# Fitting a minibinder to a bacterial DUF1330 protein

Our target is a bacterial DUF1330 domain-containing protein, with this sequence: MPAYIVFMREKTLDPSELETYWEKVKGTLDGHQLKVLAAYGKHLTLEGPAVEGVVIAEFPTFAEASDWYESPAYQQAAQHRHNGAIYRGLIVEGL

We start from a minibinder of 76 residues: SDRKNLIAFLQQIYDFAKENMSRRPSRKAKRLLEKAKRGEFSSSFKKEFKRLEREMVKANPNTKEAFILIMVMFFR

Here is the predicted structure of the unmutated complex.
Amino acid sequence: MPAYIVFMREKTLDPSELETYWEKVKGTLDGHQLKVLAAYGKHLTLEGPAVEGVVIAEFPTFAEASDWYESPAYQQAAQHRHNGAIYRGLIVEGL
Amino acid sequence: SDRKNLIAFLQQIYDFAKENMSRRPSRKAKRLLEKAKRGEFSSSFKKEFKRLEREMVKANPNTKEAFILIMVMFFR
Repeated sequence: MPAYIVFMREKTLDPSELETYWEKVKGTLDGHQLKVLAAYGKHLTLEGPAVEGVVIAEFPTFAEASDWYESPAYQQAAQHRHNGAIYRGLIVEGL
Repeated sequence: SDRKNLIAFLQQIYDFAKENMSRRPSRKAKRLLEKAKRGEFSSSFKKEFKRLEREMVKANPNTKEAFILIMVMFFR
């Protein structure tokens, strides 16, 4: 069953740290299969607090999504994401 | 498919540029969109895509992550 990572950026704190994250995240994807389903396209917050944008990525399995997120390379890049913005993130299994 | 994702992304970029930016970025987005729909990926396509990114980020910084993700997926 596929799995979906959903990242919602709630508030930018430091744009330069986000730029560092984006540059570093490229290398973390080597050896992983993913498909970007949405990336900061038009959005409308229906309920709850507004967000600045949303990324949705599909992985072949929940384990593959978890492996990428927990990988040392991604976690090093993610420090810049945490410094750069407040996010809400989750992995969800698909049908 | 990767090509369908690229086309959908370029459509979103064109729509944004048409509504919110000058003619030049909008025409660049339209040109790349039409090339992608026709499957025409010349040696200059990647360079033109990167130039479009620089213009779009000036107007909407939130779009930079999307460009990077599409670049990784399609251009490796």

One side of the target site is helical, offering Trp22, Lys26 and Leu29. The other is built from strands, which carry Arg9, Lys35, Val36, Ala39 and Val55, and from loops that add His32, Leu34 and Tyr40.

The binder meets this surface mainly with its fourth helix. Its Lys64 forms a salt bridge with target Glu19, while its Glu65 lies against target Trp22 and Tyr40 and hydrogen bonds to the tyrosine. Binder Ala66, Ile68, Leu69, Val72 and Met73 supply a hydrophobic face.

Every structure and every effect on binding here comes from a computer prediction, and none is measured. Each round makes a swap or two in the best design so far, which we call the incumbent.

## The start of the fourth helix

We begin with Gln12His + Lys64Tyr, and the binder likely ranks below the incumbent. Binder Gln12, on the first helix, only grazes target Gly41, whereas binder Lys64 pairs with target Glu19. Tyrosine has no positive charge to offer that acidic patch, which may be the problem. But the edited binder cannot be placed reliably, so we cannot say which swap does the damage. We keep the starting design.

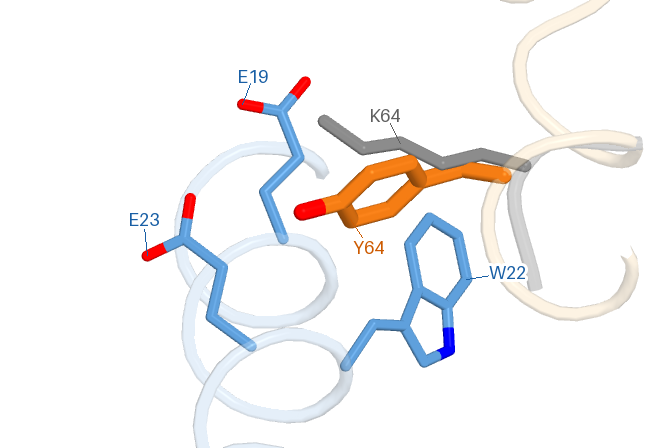
Lys64Tyr, with the old side chain in gray, the new one in orange, and target Glu19, Trp22 and Glu23 in blue. The close-ups each come from a single predicted structure, whose polar contacts are dashed; only those that persist from model to model count as bonds in the text.

If we edit the binder by Lys64Arg + Ala66Leu, it is predicted to bind less strongly. Arginine keeps the charge that pairs with target Glu19, so suspicion turns to binder position 66, where alanine rests against target Ala39. Two alanines let their backbones come close, and leucine could wedge them apart. That remains an inference, since the new complex is too uncertain to inspect. Neither swap stays.

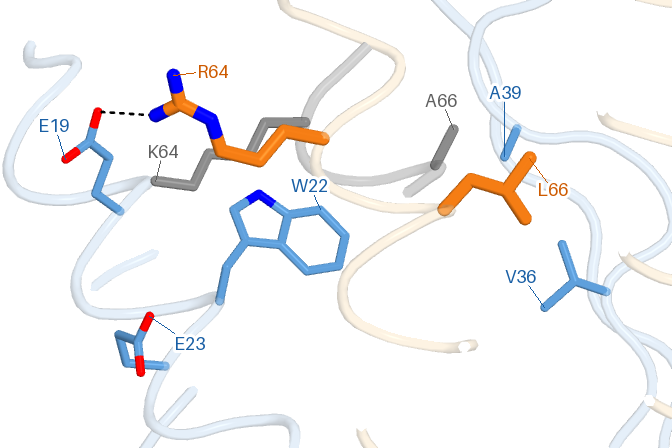
Lys64Arg + Ala66Leu, with target Glu19, Trp22, Glu23, Val36 and Ala39.

With Asn62Ser + Glu65Met in place, predicted binding falls. Binder Asn62 starts out merely brushing target Arg9, Tyr40 and Glu52, but binder Glu65 is well engaged with target Trp22 and Tyr40. Methionine has a similar reach and lacks the carboxylate, so it probably gives up the hydrogen bond to the tyrosine. We get no dependable structure to confirm this, and the incumbent holds.

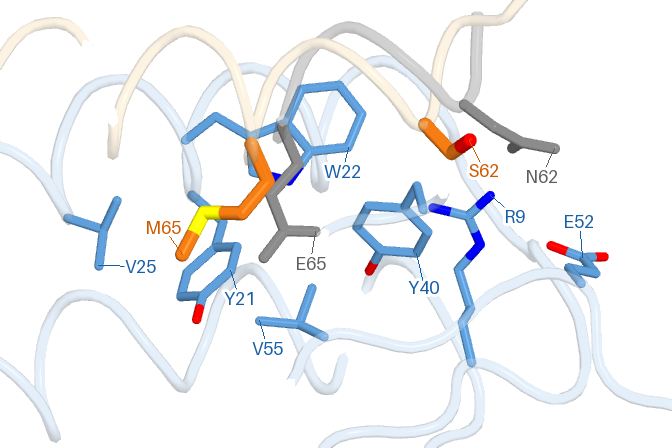
Asn62Ser + Glu65Met, among target residues including Arg9, Trp22, Tyr40 and Glu52.

## The third helix and the tail

Next we assess Ser44Lys, and the modelled binder performs much like the incumbent. Position 44 is on the binder's third helix, where neither serine nor lysine keeps up any contact with the target. Extra length and charge seem to matter little there, and we stay with serine.

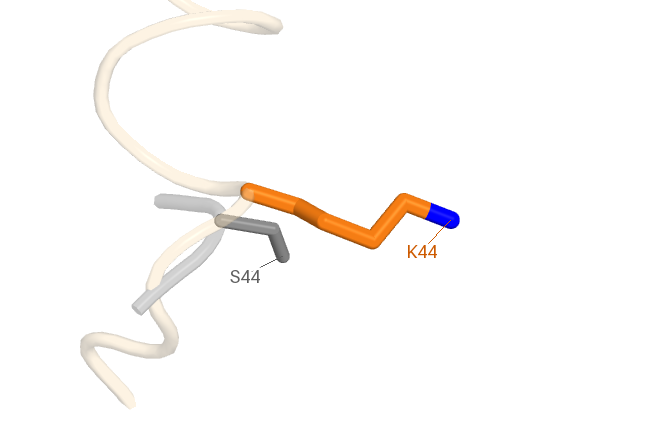
Ser44Lys, with no target residue close enough to draw.

For Phe75Trp, the predicted affinity goes up. This residue sits in the binder's tail, just past the fourth helix, and neither ring touches the target consistently, so the contacts do not explain the gain. The larger ring might help settle the binder's own structure, though that is speculation. Trp75 joins the incumbent.

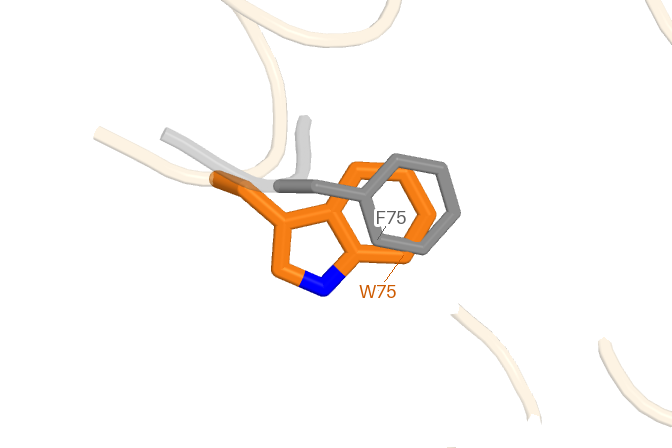
Phe75Trp, which has no target residue near enough to appear.

## Along the face of the fourth helix

With Leu69Met + Met73Leu, the design likely ranks below the incumbent as a binder. Before the exchange, binder Leu69 sits against target Val36 and Val55, and binder Met73 lies along target Lys35 and Val36. Afterward, no clear binding arrangement emerges. The composition is identical, which suggests that it matters where the branched side chain goes and where the flexible one goes. We drop the pair.

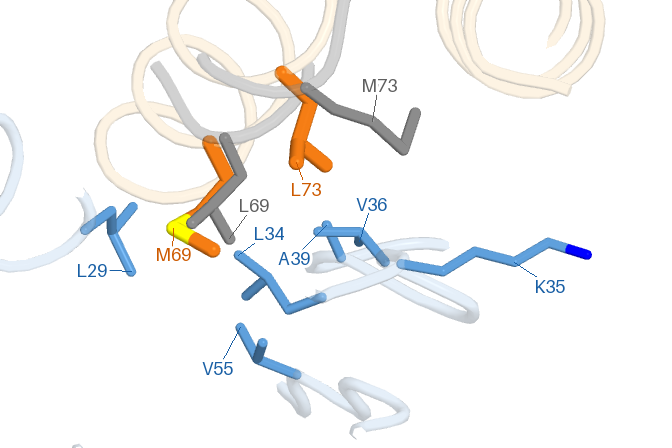
Leu69Met + Met73Leu, with target Leu29, Leu34, Lys35, Val36, Ala39 and Val55.

If we make the swap Val72Ile, the binder is expected to hold the target about as strongly. Binder Val72 touches target Leu29. Isoleucine, one carbon larger, reaches target Lys26 as well, and binder Met73 picks up target Leu34. So there is room here, but notice that added contact need not improve the prediction. Valine remains.

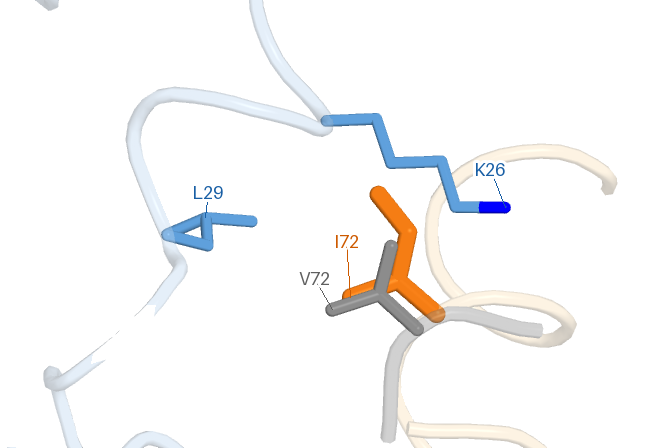
Val72Ile beside target Lys26 and Leu29.

With Lys64Asn + Glu65Trp in place, computed binding falls sharply. In the incumbent, binder Lys64 leans on target Trp22, and binder Glu65 both nestles against and hydrogen bonds to target Trp22 and Tyr40. Asparagine is shorter than lysine, and tryptophan puts a bulky ring where a carboxylate accepts those bonds. Lost bonding and crowding are both plausible, although the variant's placement is too doubtful to show either. The incumbent stands.

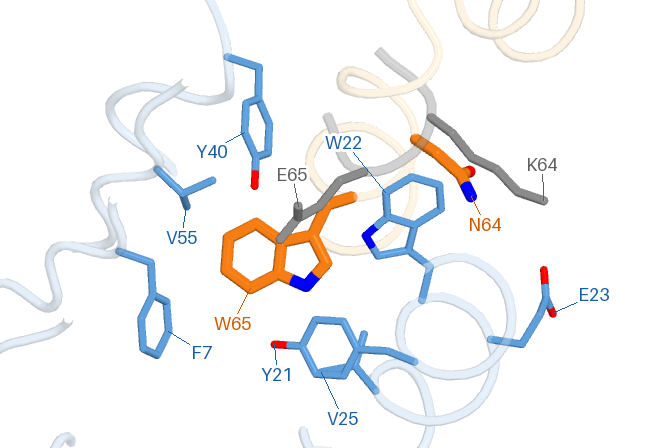
Lys64Asn + Glu65Trp, with target residues including Tyr21, Trp22, Glu23 and Tyr40.

We then assess Leu69Phe + Arg76Lys, and the binder is predicted to underperform the incumbent. Binder Leu69 fits against target Val36 and Val55, where a rigid phenyl ring may be too much. In the tail, binder Arg76 hydrogen bonds to the backbone of target His32, which the shorter lysine might miss. Without a trustworthy model of the new complex, both explanations stay open, and neither swap goes forward.

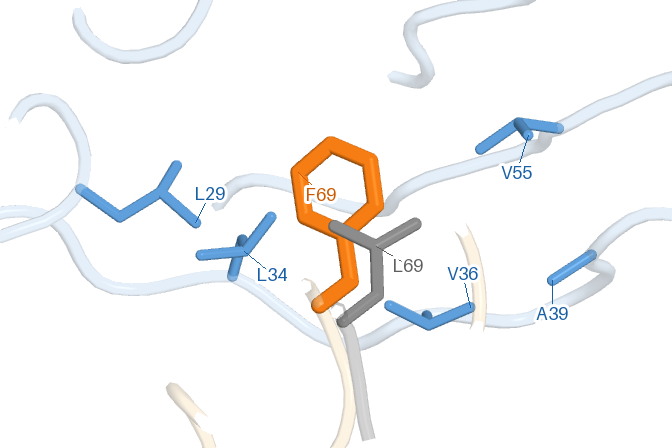
Leu69Phe, with target Leu29, Leu34, Val36, Ala39 and Val55.

For Met73Phe alone, the predicted affinity goes down. Here we can assign the loss to a single swap. Methionine can bend to follow target Lys35 and Val36, while phenylalanine is broad and stiff, and the binder carrying it finds no convincing position. I infer that this spot suits a slender side chain. We keep the incumbent.

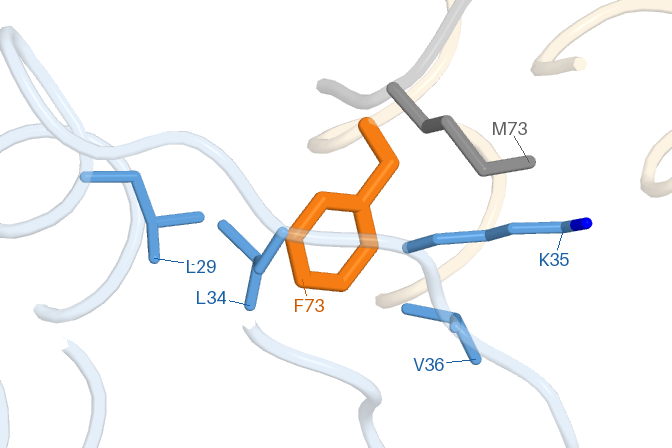
Met73Phe near target Leu29, Leu34, Lys35 and Val36.

## Around the target's Arg9, Val36 and Tyr40

With Asn62Asp + Met73Gln, the binder likely ranks far above the incumbent. At binder position 62, a hydrogen bond to target Arg9 becomes a salt bridge, and the contact with target Tyr40 survives. Aspartate is nearly the same shape as asparagine, so it adds a complementary charge without needing more room.

At binder position 73, glutamine still lies along target Lys35, and it now hydrogen bonds to the backbone of target Val36. It is slender like methionine, but its amide tip can pair with an exposed strand. Meanwhile, binder Ile70 gains contact with target Val36, and binder Leu69 loses target Val55. Both swaps make chemical sense, and we cannot divide the credit. We carry both forward alongside Trp75.

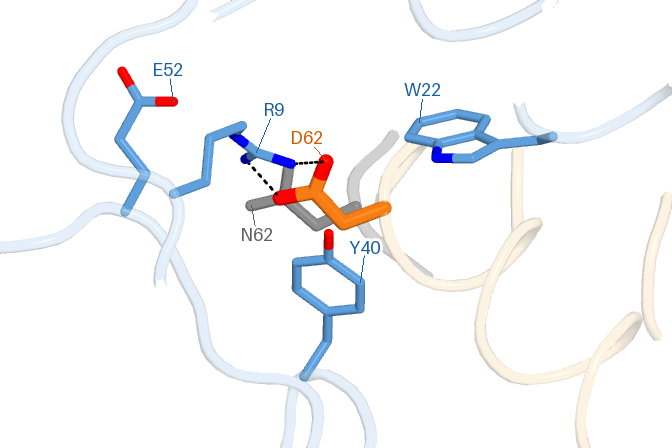
Asn62Asp, with target Arg9, Trp22, Tyr40 and Glu52.

If this binder is edited by Asn60Lys, it is expected to bind less strongly. Binder Asn60, in the loop before the fourth helix, has no lasting contact with the target. Lysine reaches the backbone of target Tyr40 and makes a hydrogen bond, but binder Arg76 loses the one it now makes to the backbone of target Leu34. That trade does not clearly explain the decline, though it shows why we look beyond the edited residue. Asn60 stays.

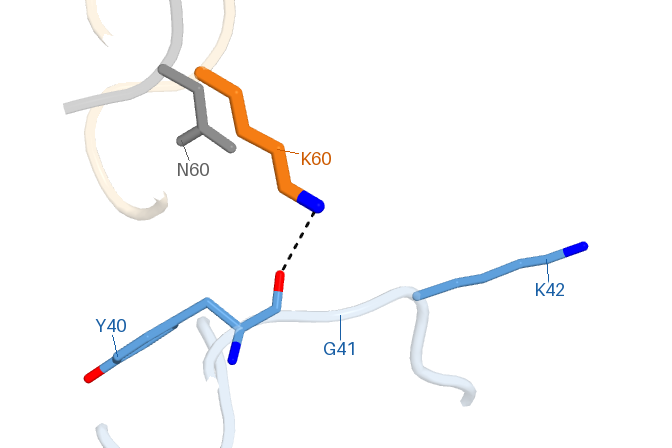
Asn60Lys next to target Tyr40, Gly41 and Lys42.

With Asp62Val + Arg76Gln in place, modelled binding falls. Valine touches target Arg9, Trp22 and Tyr40, but it cannot make aspartate's salt bridge to the arginine. In the binder's tail, glutamine bonds to the backbone of target Leu29 and His32 in place of Leu34. The lost charge pair is my likelier explanation, although this round does not isolate it. The incumbent is unchanged.

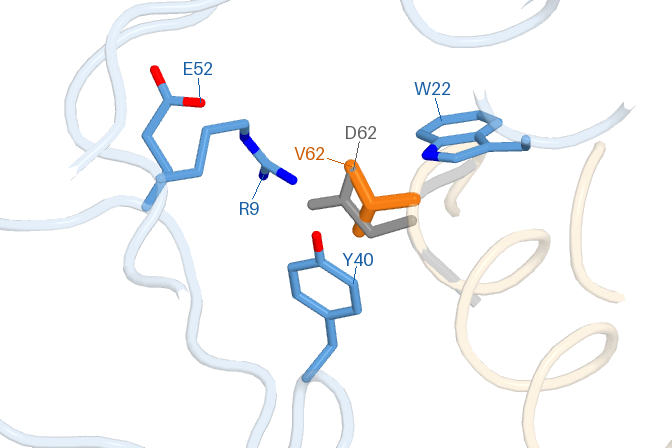
Asp62Val, with target Arg9, Trp22, Tyr40 and Glu52.

Now we assess Glu65Ser, and the binder is predicted to underperform the incumbent by a wide margin. Serine still touches target Trp22 and Tyr40, but the hydrogen bonds to both are gone, and binder Lys64 also loses its contact with that tryptophan. An indole NH and a phenolic hydroxyl are good donors for a carboxylate, and serine is probably too short to take its place. This lone swap is strong evidence for Glu65, which we keep.

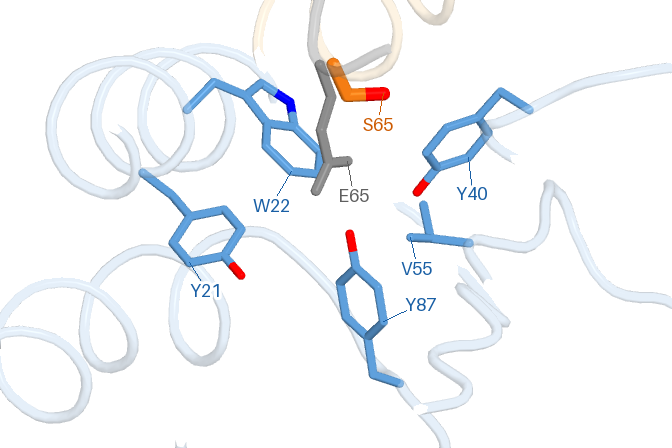
Glu65Ser, with target Tyr21, Trp22, Tyr40, Val55 and Tyr87.

## The first helix and the rim

For Asn5Thr + Thr63Tyr, the predicted affinity moves up. On the first helix, binder Asn5 rests on target Lys35 and bonds to the backbone of target Val36, whereas threonine only skims them. On the fourth helix, binder Thr63 has no regular partner on the target, and tyrosine just reaches target Ala39 and Tyr40.

The clearer gain is elsewhere: binder Gln12 now hydrogen bonds to the backbone of target Ala39 and Tyr40, even as binder Arg76 loses its bond to target Leu34. Perhaps the pair lets the binder settle a little differently. Both swaps enter the incumbent, with their separate contributions unknown.

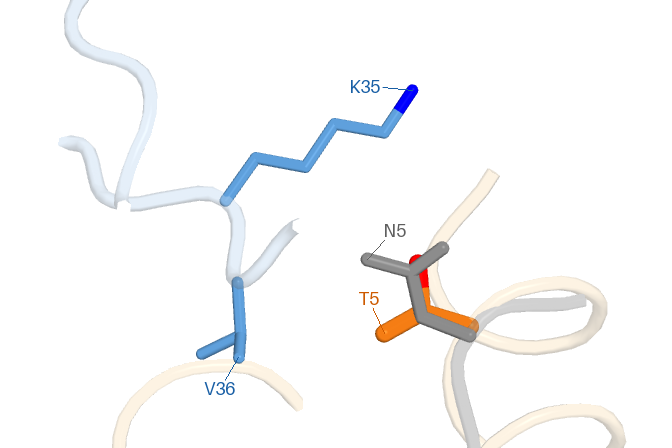
Asn5Thr beside target Lys35 and Val36.

With Asn60Lys + Arg76Asn, the binder likely ranks alongside the incumbent. Binder Lys60 again bonds to the backbone of target Tyr40, while binder Gln12 loses its own bond there and binder Lys64 gains contact with target Glu19. In the tail, arginine's bond to the backbone of target His32 gives way to asparagine's glancing touch on target Asp30. Gains and losses may roughly cancel, and we adopt neither swap.

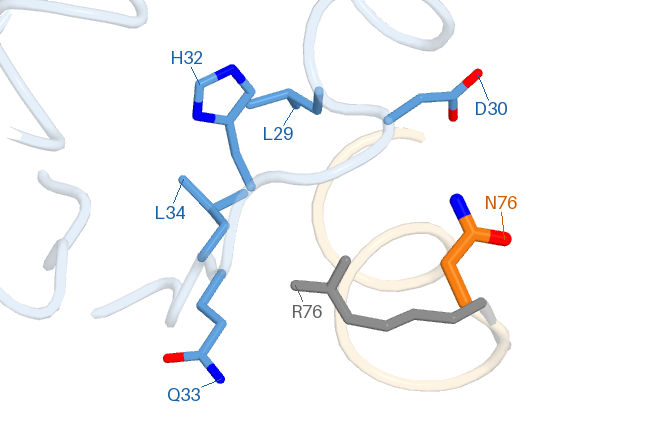
Arg76Asn, with target Leu29, Asp30, His32, Gln33 and Leu34.

## The whole interface

The best design overall carries Asn5Thr + Asn62Asp + Thr63Tyr + Met73Gln + Phe75Trp. It is predicted to bind far better than the start, and its interface is modelled with confidence.

Here is its sequence: SDRKTLIAFLQQIYDFAKENMSRRPSRKAKRLLEKAKRGEFSSSFKKEFKRLEREMVKANPDYKEAFILIMVQFWR

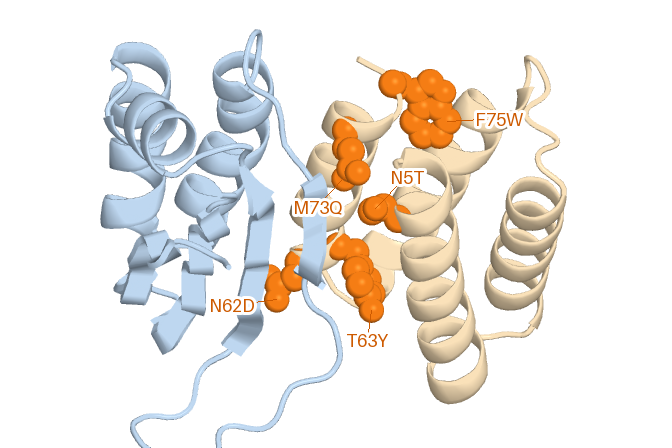
The final complex, with the target in pale blue, the binder in pale orange, and side chains that differ from the start as orange spheres.

So what does this target want? The predictions favor a helix with well-placed polar groups around a compact hydrophobic face. The clearest preference is for glutamate at binder position 65, hydrogen bonding to target Trp22 and Tyr40. They also favor, as a pair, aspartate at 62 facing target Arg9 and glutamine at 73 reaching the backbone of target Val36.

Around these, binder Ala66, Ile68, Ile70 and Val72 cover target Ala39, Trp22, Val36, Lys26 and Leu29, with isoleucine tolerated at 72. Binder Lys64 lies against target Trp22 and pairs with target Glu23, while binder Gln12 and Arg76 hold target backbone at the edges. Binder Trp75, and Thr5 together with Tyr63, are favored despite making little or no direct contact.

The predictions argue against removing the carboxylate at binder position 65 or putting phenylalanine at 73. More tentatively, because those swaps come in pairs, they discourage giving up the charge at 62, enlarging Ala66, or replacing Lys64 or Leu69. Across this site, they favor matching the target's charges and hydrogen-bonding groups over simply touching more of its surface.